The target is glycine cleavage system H protein.

Target sequence: MSIPTDRTYSETHEWLKVEGDVLTIGLTSYAVDQLTDVTFAEMQPVGTEIGAGDSIGEVESVKTSSDVYSPVGGEIIEVNDEVESSPEILNSDPFEAGWLVKIKISDQGSLGDAMDAEAYSASIA

Starting antibody Fv, numbered sequentially along its heavy (H:) and light (L:) chains: VH: QVQLQESGPGLVKPSQTLSLTCTVSGYSSGEPGRLNWIRQHPGKGLEWIGYIRPSGNTKYNPSLKSRVTISRDTSKNQFSLKLSSVTAADTAVYYCARTKGGKAYWGQGTLVTVSS VL: DVVMTQSPLSLPVTLGQPASISCRSSQSLLLLGGPATLEWFQQRPGQSPRLLIYGVSNRFSGVPDRFSGSGSGTDFTLKISRVEAEDVGVYYCYQKLDYPATFGQGTKLEIK

Predicted complex (target, then binder):
Amino acid sequence: MSIPTDRTYSETHEWLKVEGDVLTIGLTSYAVDQLTDVTFAEMQPVGTEIGAGDSIGEVESVKTSSDVYSPVGGEIIEVNDEVESSPEILNSDPFEAGWLVKIKISDQGSLGDAMDAEAYSASIA
Amino acid sequence: QVQLQESGPGLVKPSQTLSLTCTVSGYSSGEPGRLNWIRQHPGKGLEWIGYIRPSGNTKYNPSLKSRVTISRDTSKNQFSLKLSSVTAADTAVYYCARTKGGKAYWGQGTLVTVSS
Amino acid sequence: DVVMTQSPLSLPVTLGQPASISCRSSQSLLLLGGPATLEWFQQRPGQSPRLLIYGVSNRFSGVPDRFSGSGSGTDFTLKISRVEAEDVGVYYCYQKLDYPATFGQGTKLEIK
């Protein structure tokens, strides 16, 4: 699965798409492949205030559980209910249907350190 | 403020089922998080028993899995632990705890003694 | 199972002096190079455990800044810069990355 060029990437394997003051976060195909079959996902609810670097939720397979992190602080304004009801979407379509949350940014945090697609591809080679 | 309170019998006879309830307050039903049971044997450390999520999804410590059931009562903001076929080795202080991201809240703990 | 090994198990400290507690995991607690899910709990005498540190180095709300956490991979450290009388108790490291979630054996901190 190719790495989209319209967004940036964290070292913790979140993809980051900024549109105005709103950040959309999801997991890369690399992250999901390391988890194997995702059986559960749970995000913090709409209205939650988070600090930069905080957990926005968690994903889980049979053996492993992992938090999902945000590089920014702000308010969660949207959560993808389809992922919580059908977590296998993360395995089949992590970059589009598998988006997790949208955050209205109030603290840029480490967003400026994010990798472009080329740098990210090199980091996971 | 989230508060948790364990309740149940303090004395259980061997081979019977240990049954405890945790009542949670200050917590909206359906909020994300893990509703855990953890125990502490006399003179020993902490042992994770398992959790249940608001969705009903459970995970159990494999060492106890055949004897443990964790369930929730969505109408009462309660979740419970049942541990079957107990022996003296199950004597411990039992805690319920809610954990979520960078937050954790524990009950006061309740001592359960397994004795004839 | 991931084994969490703490040292020392008993830690007598003079008031006002620093303290350091080590925790080593039998497997890396890094998932995909990201922050570990390593937590530190404090249990004061006669009380239930309370969260001190989450995500290796983040202080939980209300935890004094004399407590700090560090480490990565398999090696983690909890430090108390100046021990106070209220710090007496048992300290546990905890991982929830790999099931079952597991605690270290505990480190009993005492004032000598």

All structures and all shifts in binding described here come from computation, and none has been checked by experiment.

The first design makes the change H:R53H in CDR-H2. The arginine packs against target F40 and forms salt bridges with E42, E58 and E60 (residues without a prefix are the target's). The variant is predicted to bind worse and is dropped. It yields no reliable pose, but histidine, being shorter and mostly neutral, is probably a poor partner for these clustered carboxylates.

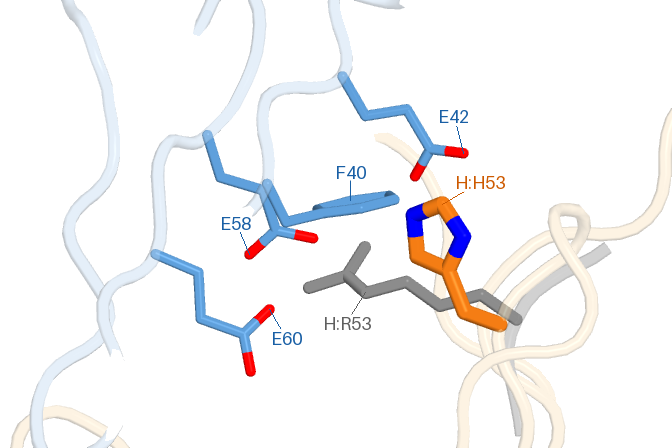
H:R53H laid onto the earlier pose near F40, E42, E58 and E60, with the old side chain gray, the new one orange and target residues blue. These views use one predicted model apiece and draw its polar contacts as dashes; the description keeps to bonds found in a majority of the models.

In CDR-H1, H:R34E replaces an arginine that pairs with E58 and hydrogen-bonds to S65. Predicted affinity falls sharply, so the starting design stands. The variant cannot be placed with confidence. Reversing the charge would both remove the salt bridge and bring a carboxylate up to an acidic surface, where repulsion is likely.

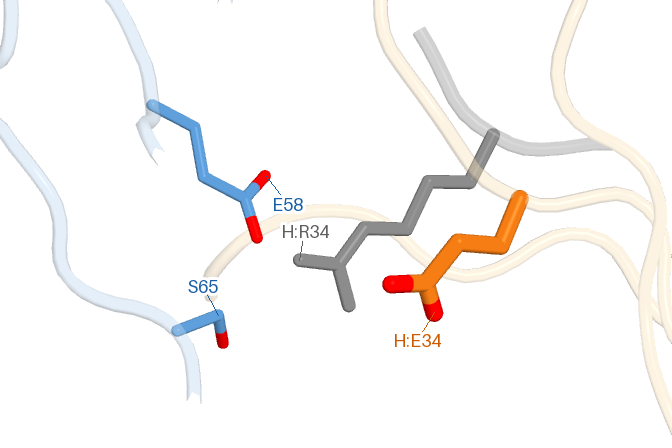
H:R34E with target E58 and S65.

H:G101L + L:Y99F alters both CDR3 loops. The glycine has no stable contact, while the tyrosine hydrogen-bonds to E60, packs against E60, K63 and S65, and makes a backbone hydrogen bond with K63. The calculation favors the pair, which becomes the best design so far. L:F99 gives up the side-chain hydrogen bond, keeps the other contacts and adds packing on T64. H:L101 only grazes S55 and D67, and L:L31 loses contact with S66. The tyrosine hydroxyl appears dispensable, although the gain cannot be assigned to either change alone.

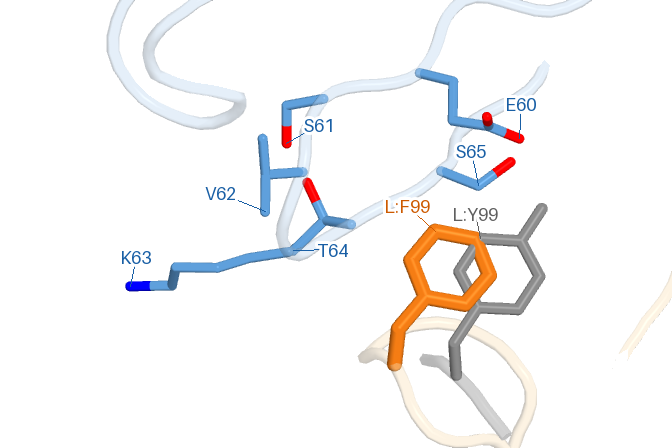
L:Y99F with target E60 and S61 through S65.

On this background, H:R53Y exchanges the arginine, here lying against F40 and paired with E58 and E60, for an aromatic residue. The design is strongly disfavored by the calculation and is set aside. No dependable pose emerges. A ring might pack on F40, but it presumably cannot make up for the missing positive charge.

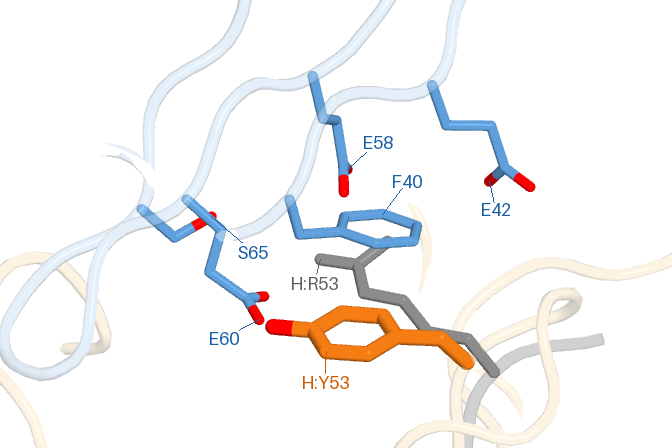
H:R53Y laid onto the earlier pose near target F40, E42, E58, E60 and S65.

L:L32I changes a CDR-L1 leucine that rests on H13 and the helical residues A31 and Q34. Predicted affinity is essentially unchanged, and the leucine stays. Isoleucine keeps the packing on A31 and Q34, loses H13 and gains a backbone hydrogen bond to S66. These differences may cancel, suggesting that the site accepts either aliphatic shape.

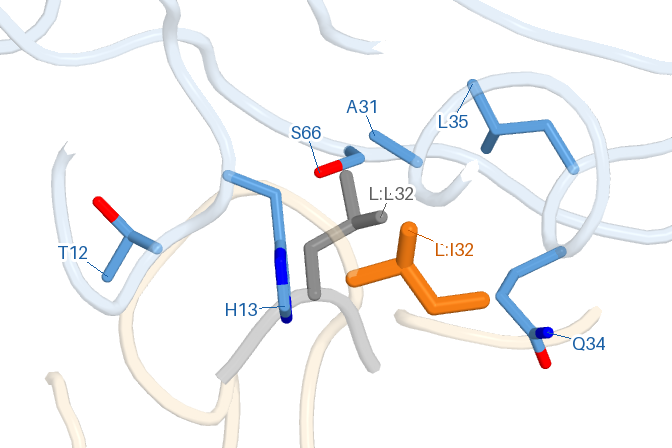
L:L32I with target T12, H13, A31, Q34, L35 and S66.

The next design carries H:R34T. In the best design so far, this arginine's steady contact is its hydrogen bond to S65. The change is predicted to destabilize the complex and is not kept. Threonine makes no lasting contact with the target. Elsewhere H:K59 gains packing on V62, but H:N57 loses its packing on F40 and L:F99 its packing on S65. The penalty is milder than with glutamate, consistent with a neutral residue forfeiting the arginine's reach and charge without adding repulsion.

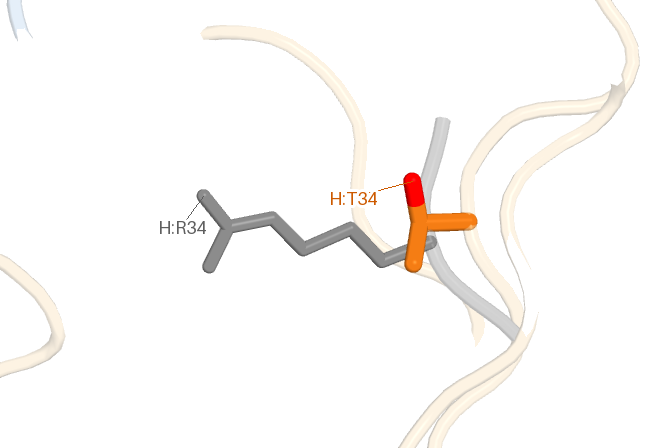
H:R34T, with the old binder laid onto the new pose and no target residue near enough to draw.

H:N57Y enlarges a CDR-H2 residue whose only contact is packing against F40. This design is predicted to bind better and is carried forward. The tyrosine packs on both T39 and F40 and hydrogen-bonds to T39 and E60. Backbone hydrogen bonds also appear from H:G33 to E42 and from L:K96 to S65. Tyrosine probably suits this strand surface because its ring covers the nonpolar part while its hydroxyl can reach polar neighbors.

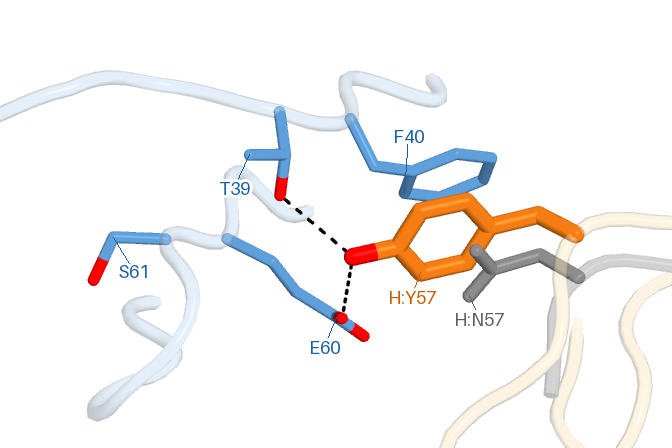
H:N57Y with target T39, F40, E60 and S61.

L:F99H replaces the phenylalanine that lies along E60, K63, T64 and S65 and shares a backbone hydrogen bond with K63. Predicted affinity falls, and the phenylalanine is retained. Histidine keeps the backbone bond and the packing on K63 and T64, and it hydrogen-bonds to E60 as the original tyrosine did. However, it no longer packs on E60 or S65. Coverage by a larger, less polar ring seems to matter more here than that hydrogen bond.

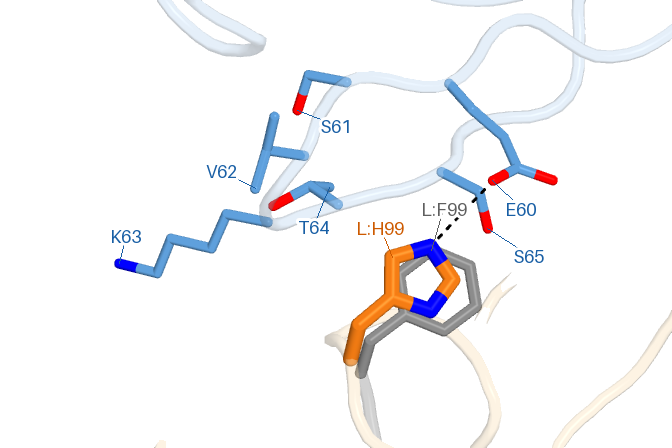
L:F99H with target E60 and S61 through S65.

H:R53N puts a neutral amide in place of the arginine that contacts F40 and forms salt bridges with E42, E58 and E60. The variant is predicted to bind much worse and is discarded. Its pose is too uncertain to interpret. Asparagine can donate hydrogen bonds, but it likely lacks the length and charge needed to span the glutamates.

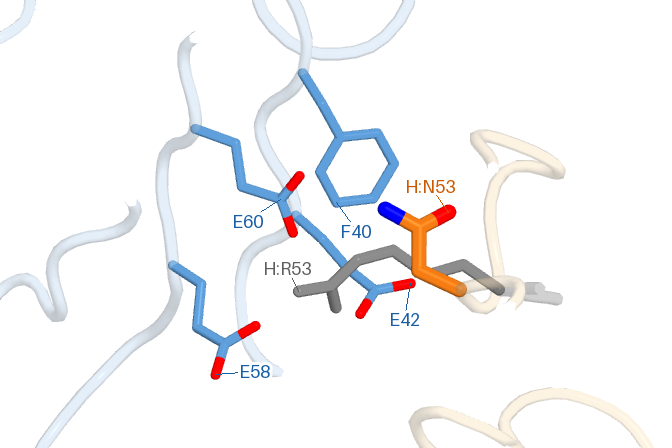
H:R53N laid onto the earlier pose near target F40, E42, E58 and E60.

In CDR-L1, L:T37Y substitutes a threonine that has no consistent contact with the target. The change is predicted to stabilize the complex and joins the best design so far. The tyrosine packs on S66 and hydrogen-bonds to the backbone of D67. Meanwhile L:L31 loses its packing on T64, L:P35 its packing on Y69, and L:K96 its backbone bond to S65. The longer side chain apparently bridges a gap to the target strand, which may outweigh those losses.

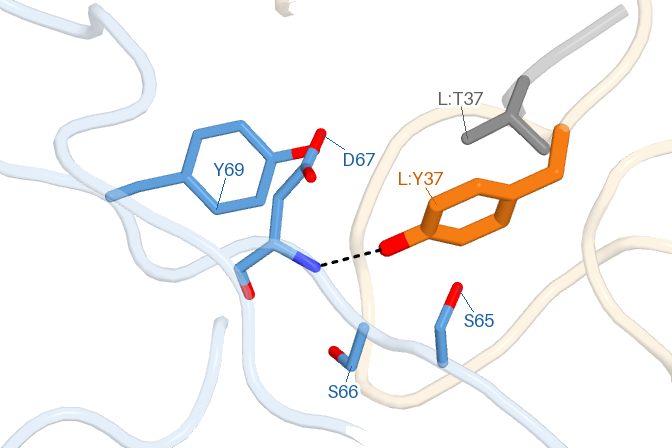
L:T37Y with target S65, S66, D67 and Y69.

L:D98F + L:A101L changes CDR-L3, where the aspartate only brushes K63 and T64 and the alanine makes no stable contact. Predicted affinity rises, and both changes are kept. L:F98 packs on T64, L:L101 remains away from the target, and L:L32 gains packing on L35. Added nonpolar contact and the removal of a negative charge near an acidic protein are plausible reasons, but the changes are not tested separately.

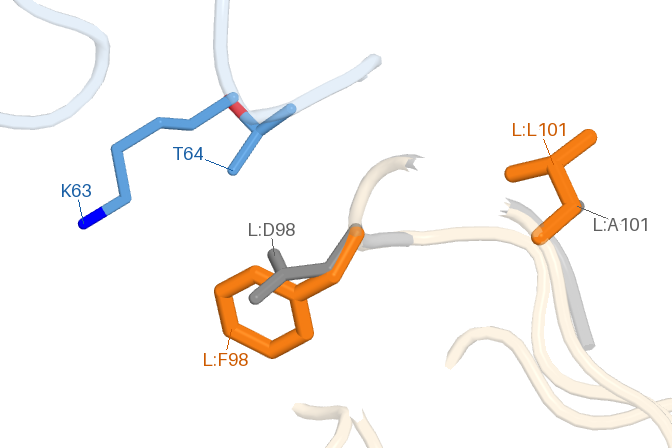
L:D98F + L:A101L with target K63 and T64.

H:K59N + L:P35G involves two contact residues. The CDR-H2 lysine forms a salt bridge with E60 and hydrogen-bonds to the backbone of S61 and V62, and the CDR-L1 proline packs on Y69 in the current model. The calculation disfavors the pair, so neither is adopted. H:N59 is left with a hydrogen bond to E60, and L:G35 has no steady contact. H:G33 also loses its bond to E42, and L:L32 its packing on Y30. The cost could come from the lost charge, the lost proline packing or a more flexible loop.

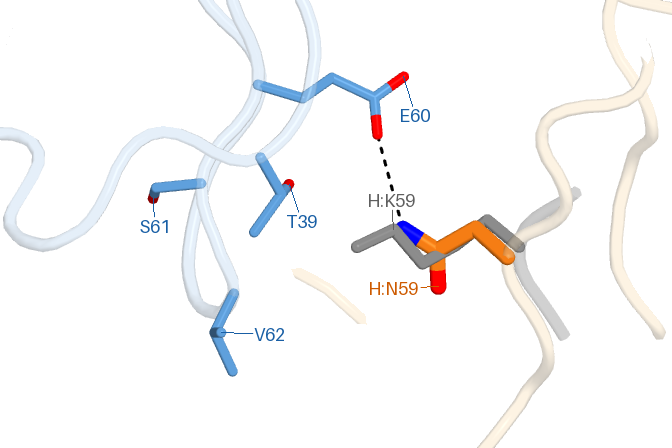
H:K59N with target T39, E60, S61 and V62.

Next comes H:P32Y + H:Y51I. The CDR-H1 proline packs against E42 and P45, and the CDR-H2 tyrosine both packs on and hydrogen-bonds to E60. A large drop in predicted affinity leaves the best design so far in place. H:Y32 touches E42 but not P45, and H:I51 scarcely reaches E60. H:R34 gains a salt bridge with E60, while H:Y57 loses packing there and L:L32 loses Y30. Isoleucine cannot supply the tyrosine's hydrogen bond, and removing proline may reshape CDR-H1, so either could be responsible.

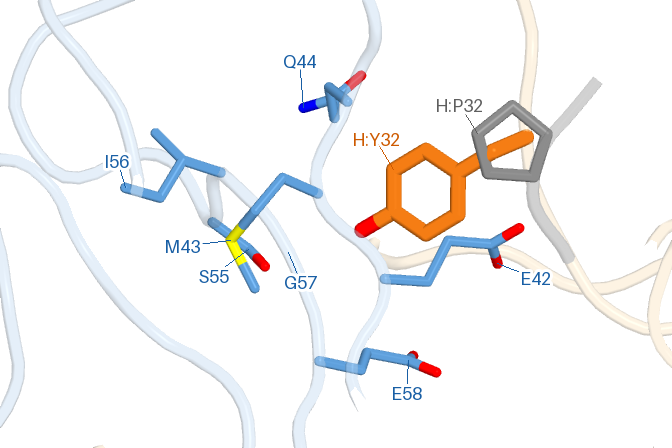
H:P32Y with target E42, M43, Q44, S55, I56, G57 and E58.

H:R53F + L:G33S changes the arginine that sits between F40 and the glutamates E42, E58 and E60, together with a CDR-L1 glycine at the fringe of E11 and T12. The design is predicted to destabilize the complex severely and is not kept. H:F53 packs on F40, E42 and E60 but forms no salt bridges, and L:S33 merely skims T12. H:R34 picks up packing on E58 and a salt bridge with E60, yet H:P32 and H:G33 lose E42, and H:Y57 loses its packing on E60. Given the other replacements of H:R53, the missing charge is the likelier cause, though the serine may contribute.

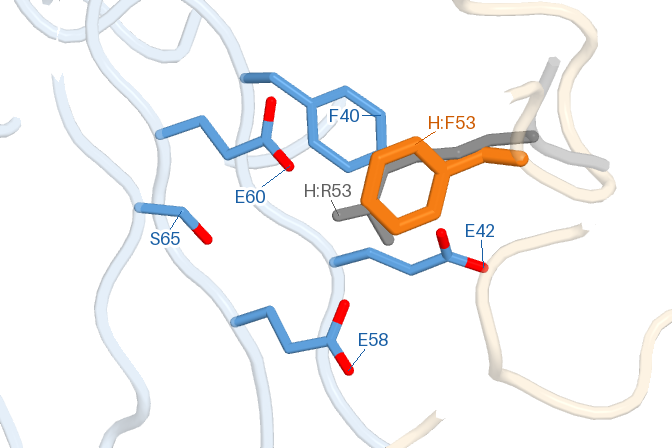
H:R53F with target F40, E42, E58, E60 and S65.

H:K100N shortens a CDR-H3 lysine that hydrogen-bonds to Q44. The calculation favors this change, making it part of the best design so far. Asparagine keeps the hydrogen bond, H:P32 now packs on Q44, and H:L101 packs on Q44 and E58, while L:Y37 loses a hydrogen bond to S66. The lysine had no salt bridge to lose, and the smaller amide may let its neighbors settle closer to the target.

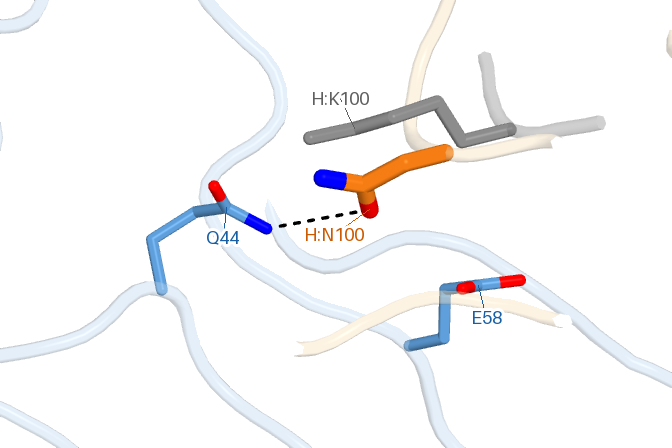
H:K100N with target Q44 and E58.

H:R53L + H:P54K alters adjacent CDR-H2 residues: the arginine engaged with F40, E42, E58 and E60, and a proline in marginal contact with E42. This variant is predicted to bind far worse and is dropped. No trustworthy pose is obtained. A positive charge one position along apparently does not stand in for the arginine, although losing the proline may also disturb the loop.

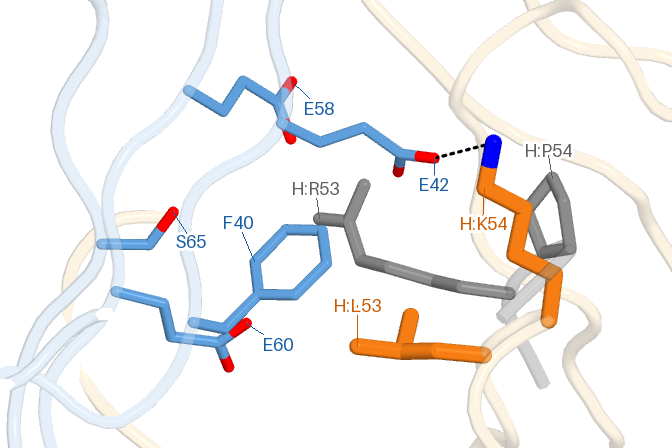
H:R53L + H:P54K with target F40, E42, E58, E60 and S65.

H:G30S + H:K59N combines a change at a glycine with no stable contact and one at the lysine that binds E60 and the backbone of S61 and V62. The calculation shows no clear preference, so the best design so far is retained. H:S30 makes no steady contact, and H:N59 again hydrogen-bonds only to E60. The lysine thus looks replaceable, which hints that L:P35G caused the earlier loss. That remains uncertain, because the background and the accompanying change both differ.

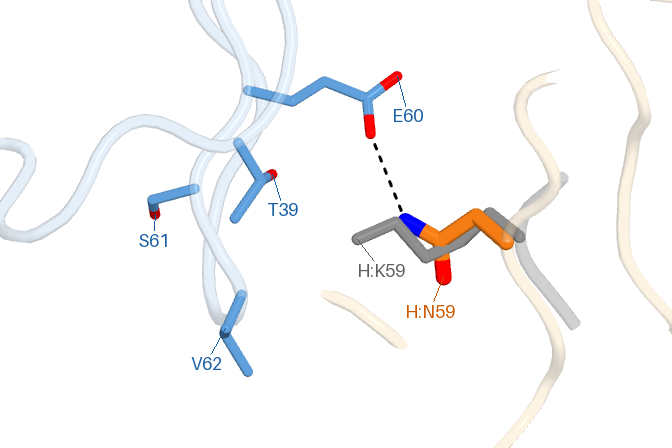
H:K59N with target T39, E60, S61 and V62.

The best design overall carries H:N57Y + H:K100N + H:G101L + L:T37Y + L:D98F + L:Y99F + L:A101L. It is predicted to bind far better than the starting antibody, and its interface is modelled with confidence.

Final sequence: VH: QVQLQESGPGLVKPSQTLSLTCTVSGYSSGEPGRLNWIRQHPGKGLEWIGYIRPSGYTKYNPSLKSRVTISRDTSKNQFSLKLSSVTAADTAVYYCARTNLGKAYWGQGTLVTVSS VL: DVVMTQSPLSLPVTLGQPASISCRSSQSLLLLGGPAYLEWFQQRPGQSPRLLIYGVSNRFSGVPDRFSGSGSGTDFTLKISRVEAEDVGVYYCYQKLFFPLTFGQGTKLEIK

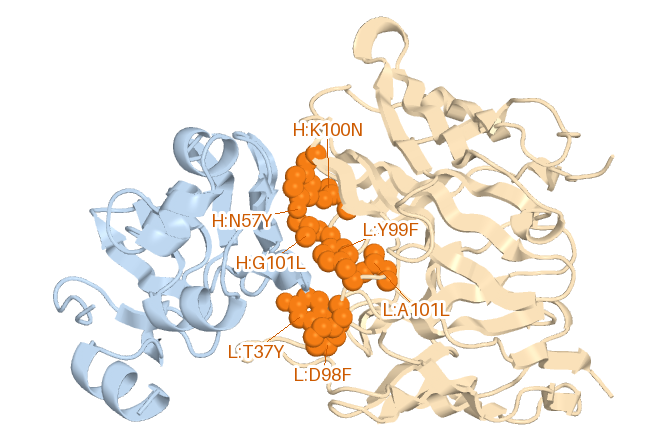
The whole final complex, with the target pale blue, the binder pale orange and side chains that differ from the start as orange spheres.

The predictions favor a binder that meets the target's acidic patch of E42, E58 and E60 with well-placed arginines. H:R53 is the clearest case, since every design replacing it is disfavored, and H:R34 is preferred beside E58 and S65. Positive charge is not needed everywhere: a neutral amide is favored at H:100, facing Q44, and appears tolerated at H:59.

Around this patch, the calculations favor rings and aliphatic side chains. Tyrosine suits H:57, over T39 and F40, and L:37, beside S66 and D67, where it both packs and hydrogen-bonds. Phenylalanine fits L:99 along K63 to S65, where L:L97 and L:F99 also pair with the target backbone. Leucine or isoleucine serves at L:32 against the helix. L:F98 on T64 and H:L101 against Q44, S55, I56 and E58 add packing, though each enters as part of a pair. The predictions argue against neutral residues at H:53, an acidic or short residue at H:34, and histidine at L:99. On weaker evidence from paired changes, they also favor keeping H:P32, H:Y51 and L:P35.